# Designing a minibinder for a DUF6894 protein

The target is a DUF6894 domain-containing protein from Hyphomicrobiales, and the sequence shown may be one domain of it.

Target: MPRYFFHARVDGDLIPDREGFELRDADQAWRAATAVAVDLVEGESAGVALSIVIVVDDGAGNIVLEMPVSEAIASLDCPPRSN

Starting binder, 94 residues: MSFRERLERRLERTFRRIEGLYERYGITREQQEMMRERYEELRREMVEEAERRLREREEEEEEEEEEEEREIREIAIFLYIMLQVFMLLLADSQ

A model of the two together, with the target as the first chain:
């Protein structure tokens, strides 16, 4: 199984995940990052949440995704809209 | 209160937030024990590393209470990420 590393960038400081997680694929990594971002928003002040980015790489130097926690805020508070 | 004590209090509070998610993700009692073991492992590693960095700063005559509080917050955020990803993998394995 591929291994993905979930780093935290907080106020521009990168805190590296040195162990990583064995996941099935990048889609599982994306779902995990999204779930974490949603729950971080609930537990942090808006100012702090805006400063957090979850950075996932594959251990070979390829960034698989970058998930600003603020994207979870937009997702949570978006009511249904008629066209 | 010492840096170590402030850090450990914040990490324990962070772990309690993770415990609040167990029902949502259907975390069994056995998995909760696995979560506690993982938390204890991560806590020891993070506290040890943070203390090493603090000693290096004291040798350079650096210190600021605000910098310590920022570091504690960053460590707690990272712990939360590590624990929640681990928890999601446990839940998916059921």
């Amino acid at each position: 199984m591929p291994r993905y590393f979930f780093h935290a960038r907080v106020d521009g400081d990168l805190i590296p995940d040195r162990e990583g997680f064995e996941l099935r694929d990048a889609d599982q990594a994306w779902r995990a990052a999204t779930a974490v971002a949603v729950d971080l928003v609930e537990g942090e002040s808006a100012g702090v949440a805006l400063s957090i980015v979850i950075v996932v790489d594959d251990g070979a130097g390829n960034i698989v995704l970058e998930m600003p926690v603020s994207e979870a805020i937009a997702s949570l508070d978006c009511p249904p809209r008629s066209n | 209160m010492s840096f170590r004590e402030r850090l450990e209090r914040r990490l324990e509070r962070t772990f309690r937030r993770i415990e609040g998610l167990y029902e949502r993700y259907g975390i069994t009692r056995e998995q909760q024990e696995m979560m506690r073991e993982r938390y204890e492992e991560l806590r020891r590693e993070m506290v040890e590393e943070a203390e090493r960095r603090l000693r290096e700063r004291e040798e350079e005559e650096e210190e600021e209470e605000e910098e310590e509080e920022r570091e504690i917050r960053e460590i707690a955020i990272f712990l939360y990420i590590m624990l929640q990803v681990f928890m999601l993998l446990l839940a998916d394995s059921q």

The target site spans a helix (A32, A35, V36, D39, L40), strands (F6, A8, V10, D13, I15) and a loop (P16 to L23). The binder lays its helix 3 across this surface, with helices 1 and 2 at the edges.

All structures and outcomes here are computed predictions that no experiment has verified. Each step makes replacements in the reference, the best binder so far, and is compared with it.

## Step 1

Problem: What happens with R73I and L89F, both in helix 3?

Solution: The variant is a far poorer predicted binder and is dropped. Binder R73 originally forms a salt bridge with target D11, while L89 packs against target F21 and L23. Isoleucine removes the charge and phenylalanine adds bulk, but no reliable pose emerges to show which matters.

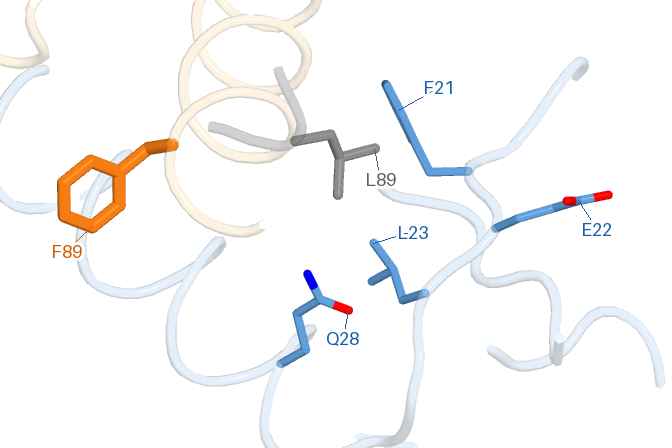
L89F near target F21, E22, L23 and Q28, with the variant laid onto the earlier pose, the old side chain gray, the new one orange and the target blue. Each close-up shows one of several predicted models, with close polar atoms joined by dashes; the discussion ignores those that don't recur across predictions.

## Step 2

Problem: How does L21H in helix 1 fare alongside Q84W and L89Y in helix 3?

Solution: It is a comparable predicted binder, so the reference stays. H21 hydrogen-bonds to target D39, where leucine only packs. W84 covers target A35, V36 and D39 but loses glutamine's hydrogen bonds, and Y89 gives up leucine's packing, only grazing the target loop. Gains and losses may cancel.

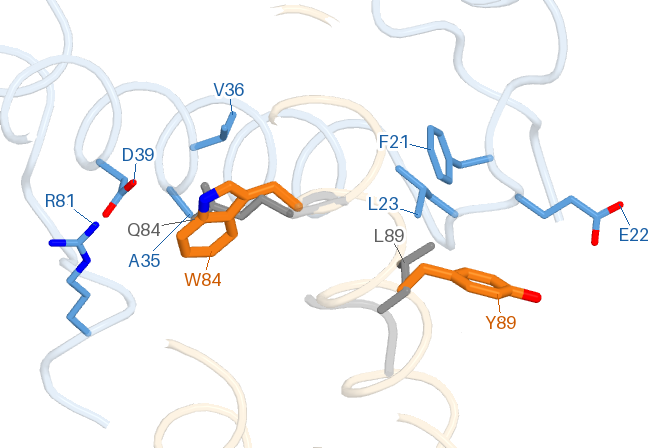
Q84W and L89Y with target F21, L23, A35, V36 and D39.

## Step 3

Problem: What follows from R38L in helix 2 with E74Q and F86M in helix 3?

Solution: Predicted binding hardly changes, and the reference stands. L38 loses the salt bridge to target E19. Q74 trades a like-charge encounter with target D13 for hydrogen bonds to D13 and the V10 backbone, and M86 settles against target F21. These new contacts may offset the lost bridge.

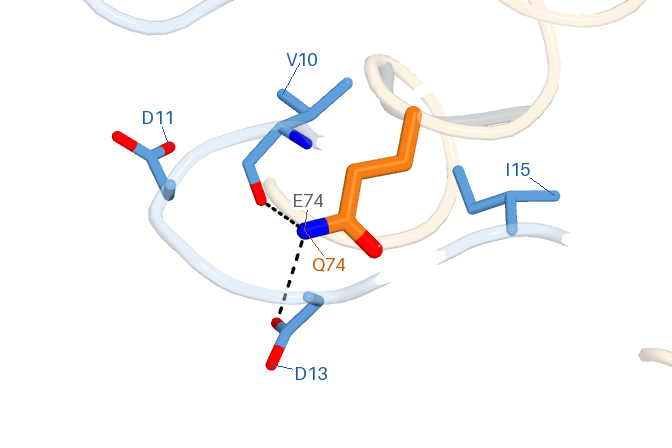
E74Q among target V10, D11, D13 and I15.

## Step 4

Problem: What does Q84H do alone in helix 3?

Solution: It makes a far better predicted binder, which becomes the reference. Glutamine hydrogen-bonds to target D39 and the A35 backbone. Histidine keeps a bond to D39 and packs against target A35, V36 and D39. A compact ring that also bonds to the acid plausibly suits this spot; the tryptophan of step 2 offers only packing.

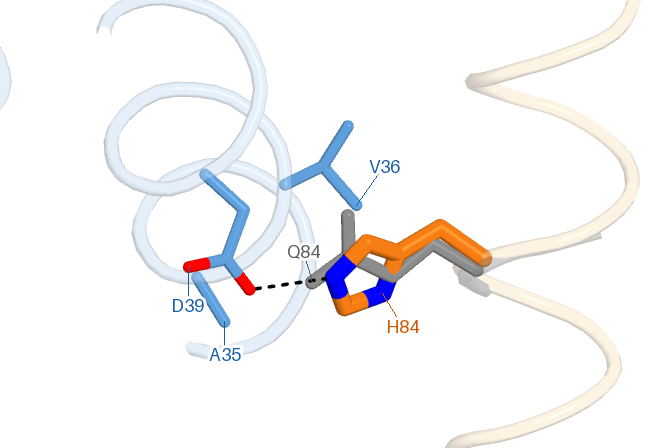
Q84H against target A35, V36 and D39.

## Step 5

Problem: What comes of Y39F in helix 2 and A76G in helix 3?

Solution: The result is a poorer predicted binder, and we discard it. Neither position holds a lasting target contact before or after, so direct contacts do not explain this. Glycine may weaken the helix that carries the interface.

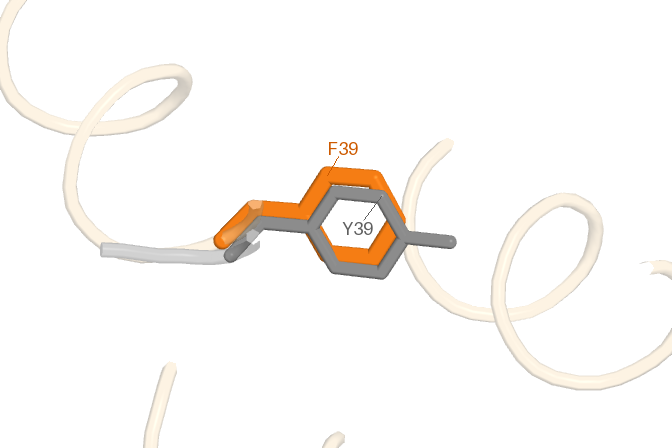
Y39F, with no target residue near enough to draw.

## Step 6

Problem: Near the end of helix 3, what is the effect of D92N?

Solution: A poorer predicted binder results, leaving the reference unchanged. Aspartate and asparagine both merely brush target Q28, so that contact explains little. Farther away, binder F78 loses target A8 and binder I81 loses target L40, suggesting a shift in how the helix sits.

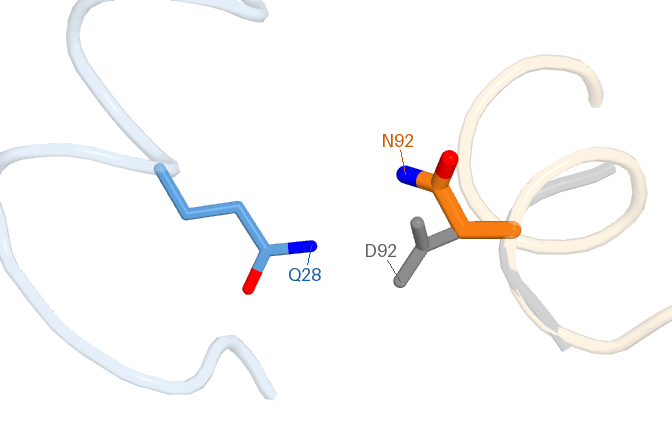
D92N beside target Q28.

## Step 7

Problem: How do R17S in helix 1 and E74K in helix 3 perform together?

Solution: They give a poorer predicted binder and are set aside. K74 turns the like-charge pairing with target D13 into a salt bridge. Serine, however, is too short to keep arginine's packing on target G43 and bridge to E44. That loss may outweigh the gain, though neither replacement is isolated.

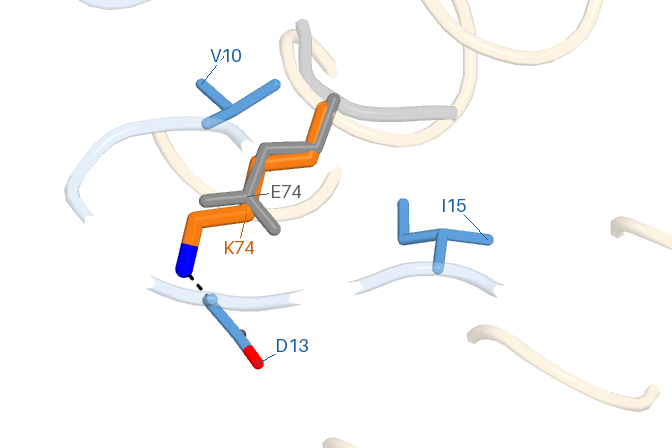
E74K near target V10, D13 and I15.

## Step 8

Problem: What if E74K comes with R38E in helix 2 and D92E in helix 3?

Solution: This is a poorer predicted binder too, and is not kept. K74 again pairs with target D13, and the longer E92 reaches target R24 and hydrogen-bonds to target Q28. Meanwhile, E38 puts an acid beside target E19 in place of a salt bridge. Repulsion there is one possible cause.

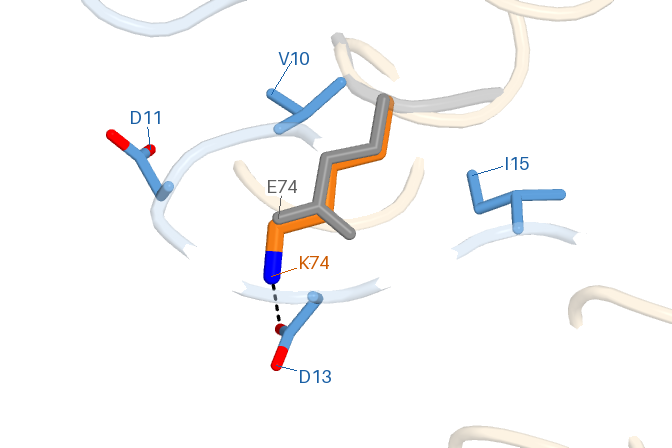
E74K with target V10, D11, D13 and I15.

## Step 9

Problem: How does R73L, in helix 3, behave alone?

Solution: The reference remains, as this is a poorer predicted binder. Leucine packs against target V48 just as arginine does, and the bridge to target D11 is already absent in the reference. Positive charge may still help near this acidic edge, which would also fit step 1.

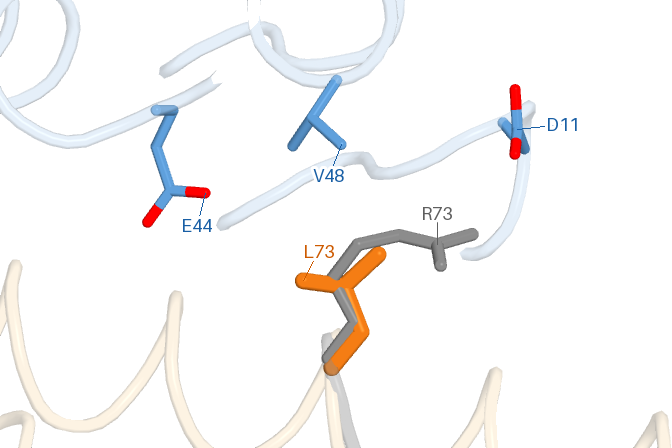
R73L near target D11, E44 and V48.

## Step 10

Problem: What do Y25F in helix 1 and R38E in helix 2 produce?

Solution: They produce a far poorer predicted binder, which we drop. Binder Y25 lightly touches target A35 and D39; phenylalanine only skims D39 and has no hydroxyl to offer it. E38 forfeits the bridge to target E19. Since R38L loses that bridge without net harm in step 3, the added negative charge or the missing hydroxyl may matter more.

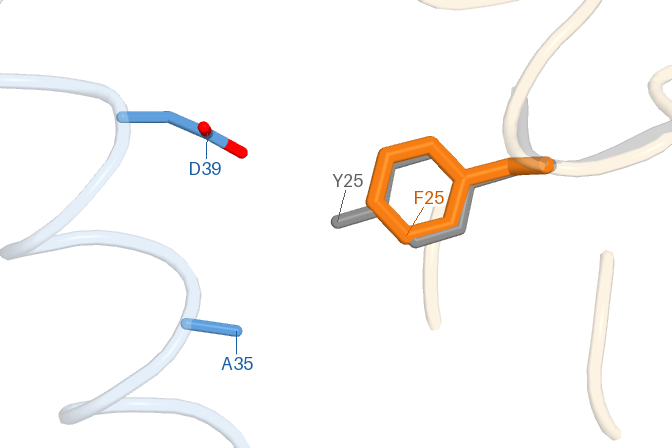
Y25F beside target A35 and D39.

## Step 11

Problem: What happens when E49D shortens an acid in helix 2?

Solution: We get a poorer predicted binder and keep the reference. Glutamate just reaches target R18, whereas aspartate makes no stable contact. So faint a contact is a thin explanation; aspartate's weaker preference for helices may contribute.

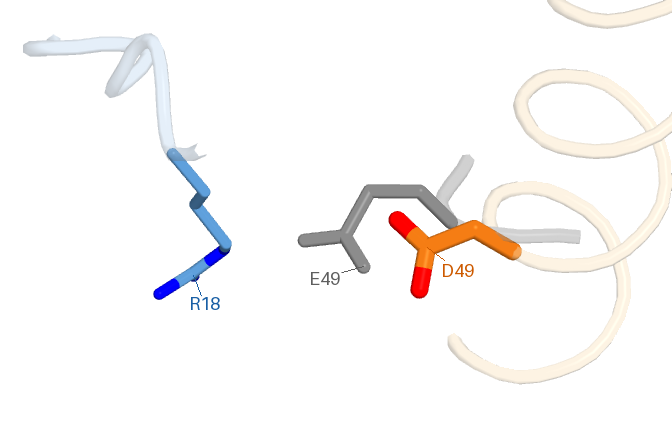
E49D near target R18.

## Step 12

Problem: What is the outcome of E59R in a loop, with F78Q and Y80F in helix 3?

Solution: The variant is a better predicted binder and takes over as the reference. Binder F78 lies against target A8 and I15 to D17. Q78 keeps packing on A8 and I15 and hydrogen-bonds to the backbone of target F6 and A8. F80 preserves tyrosine's contacts with target V36, D39 and L40, while position 59 makes none. An amide satisfying exposed strand backbone is a plausible explanation, but the three replacements share the result.

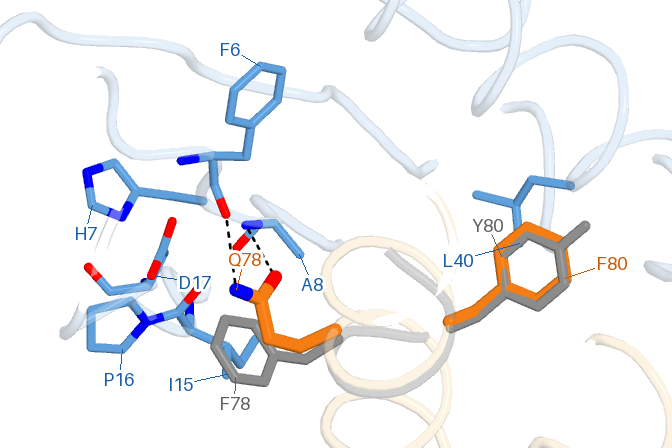
F78Q and Y80F with target F6, A8, I15, D17 and L40.

## Step 13

Problem: How do Q78F and L89N, both in helix 3, compare with the reference?

Solution: Together they make a far poorer predicted binder and are rejected. F78 returns to target I15, P16 and D17 without the backbone hydrogen bonds. Small, polar N89 surrenders leucine's packing on target F21 and L23. Either loss could contribute.

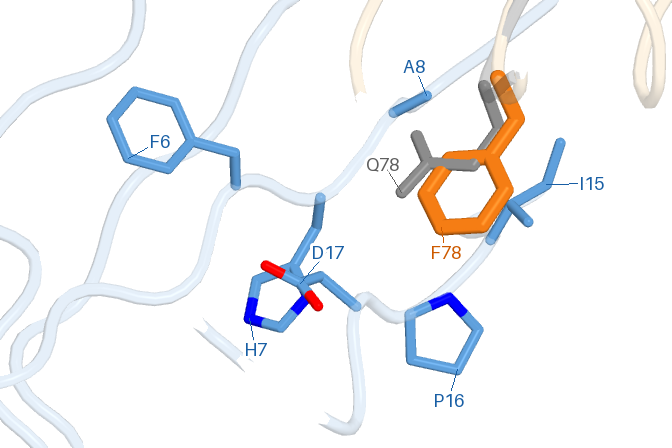
Q78F near target F6, A8, I15, P16 and D17.

## Step 14

Problem: What results from M46L in helix 2 and M82Q in helix 3?

Solution: A better predicted binder emerges, and both replacements carry forward. Position 46 has no persistent target contact either way. M82 only packs against target D17, while Q82 hydrogen-bonds to it and also touches target F21. Binder Q78 now bonds to the backbone of target F6 and I15. An amide probably suits this partly polar patch, although L46 may help within the binder.

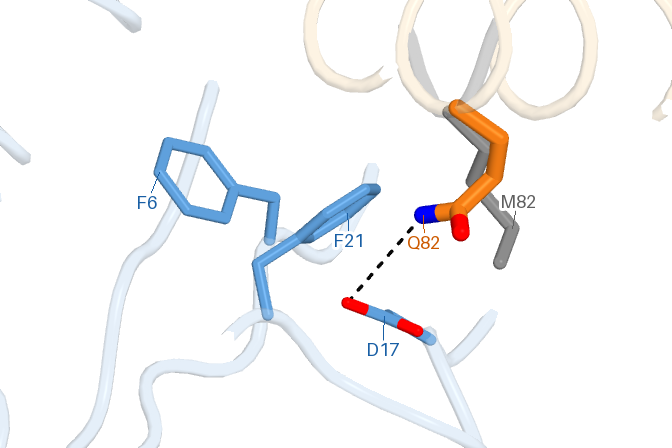
M82Q with target F6, D17 and F21.

## Step 15

Problem: What about E51M in helix 2, with E74Q and Q78F in helix 3?

Solution: This combination is a far poorer predicted binder, so we leave it. Position 51 stays off the target. Q74 hydrogen-bonds to target D13 and the V10 backbone but loses target I15. F78 packs without bonding to the target backbone, the likelier problem given that E74Q appears in the neutral step 3.

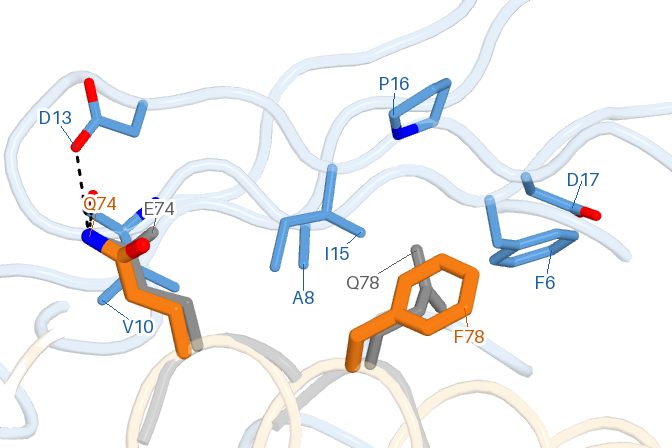
Q78F and E74Q among target F6, A8, V10, D13 and I15.

## Step 16

Problem: What do R13E in helix 1 and E45Q in helix 2 change?

Solution: The variant is neither a better nor a poorer predicted binder, and the reference holds. Position 13 makes no regular target contact. Q45 exchanges a like-charge approach to target E19 for a hydrogen bond, which perhaps counts for little at the rim.

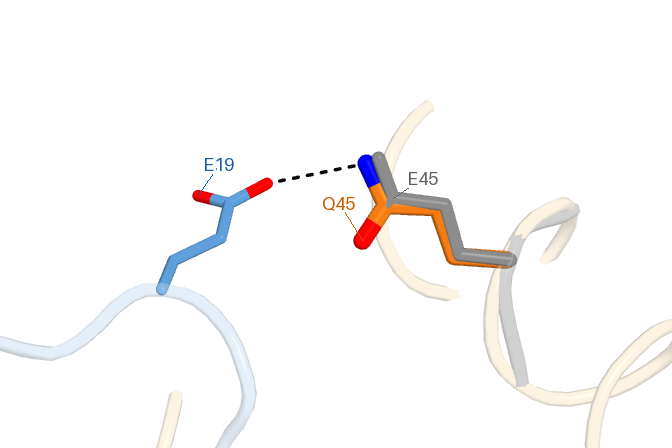
E45Q beside target E19.

## Step 17

Problem: How does E45Q fare with E64T and E74Q in helix 3?

Solution: We have a roughly equal predicted binder and retain the reference. Q45 now leaves target E19, and position 64 remains clear of the target. Q74 keeps glutamate's packing and hydrogen-bonds to target D13 and the V10 backbone. Relieving these like-charge pairs appears to offer little.

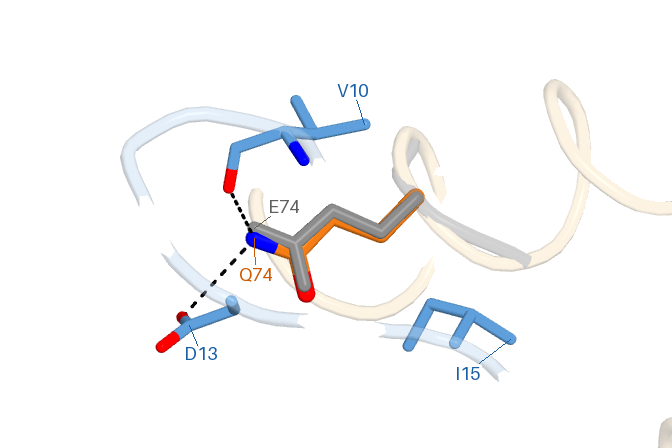
E74Q against target V10, D13 and I15.

## Step 18

Problem: What follows from R36E in helix 2 with Q78F in helix 3?

Solution: It is a poorer predicted binder and is not adopted. Binder position 36 has no direct contact to lose. F78 adds packing on target P16 and D17 but gives up the backbone bonds to target F6 and I15. Every return to phenylalanine accompanies a decline, which points to glutamine's value without isolating it.

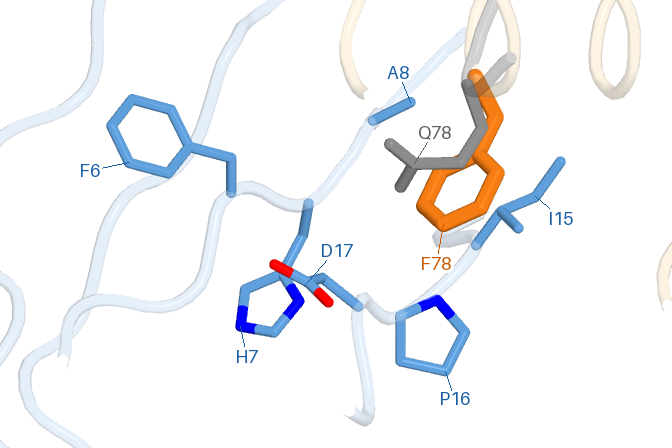
Q78F with target F6, A8, I15, P16 and D17.

## What the target wants

The best design comes from step 14 and carries M46L, E59R, F78Q, Y80F, M82Q and Q84H. It is a far better predicted binder than the start, with a confidently modelled interface.

Final binder: MSFRERLERRLERTFRRIEGLYERYGITREQQEMMRERYEELRRELVEEAERRLREREREEEEEEEEEEREIREIAIQLFIQLHVFMLLLADSQ

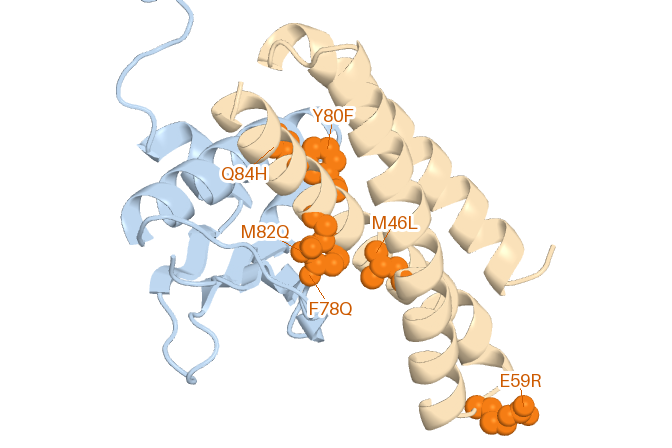
The whole final complex, with the target pale blue, the binder pale orange and side chains that differ from the start as orange spheres.

The predictions favor a helix 3 that combines hydrophobic packing with well-placed polar groups. Binder I77, F80, I81, V85, L88 and L89 cover the target's nonpolar surface. The clearest preference is histidine at binder position 84, packing on the target helix and bonding to D39. Glutamines at 78 and 82, supported only by combined replacements, serve the target's strand backbone and D17.

Around the rim, the predictions favor keeping binder R17 and R38 opposite target E44 and E19, binder Y25 near target D39, and binder E49 within reach of target R18. Binder R73 and D92 are also best left alone, since single replacements there lower predicted binding.

Choices to avoid, each seen only in combinations, include phenylalanine at binder position 78, an acid at 38, asparagine at 89 and glycine at 76. Extra salt bridges or neutralized acids at the edge do not reliably improve predicted binding.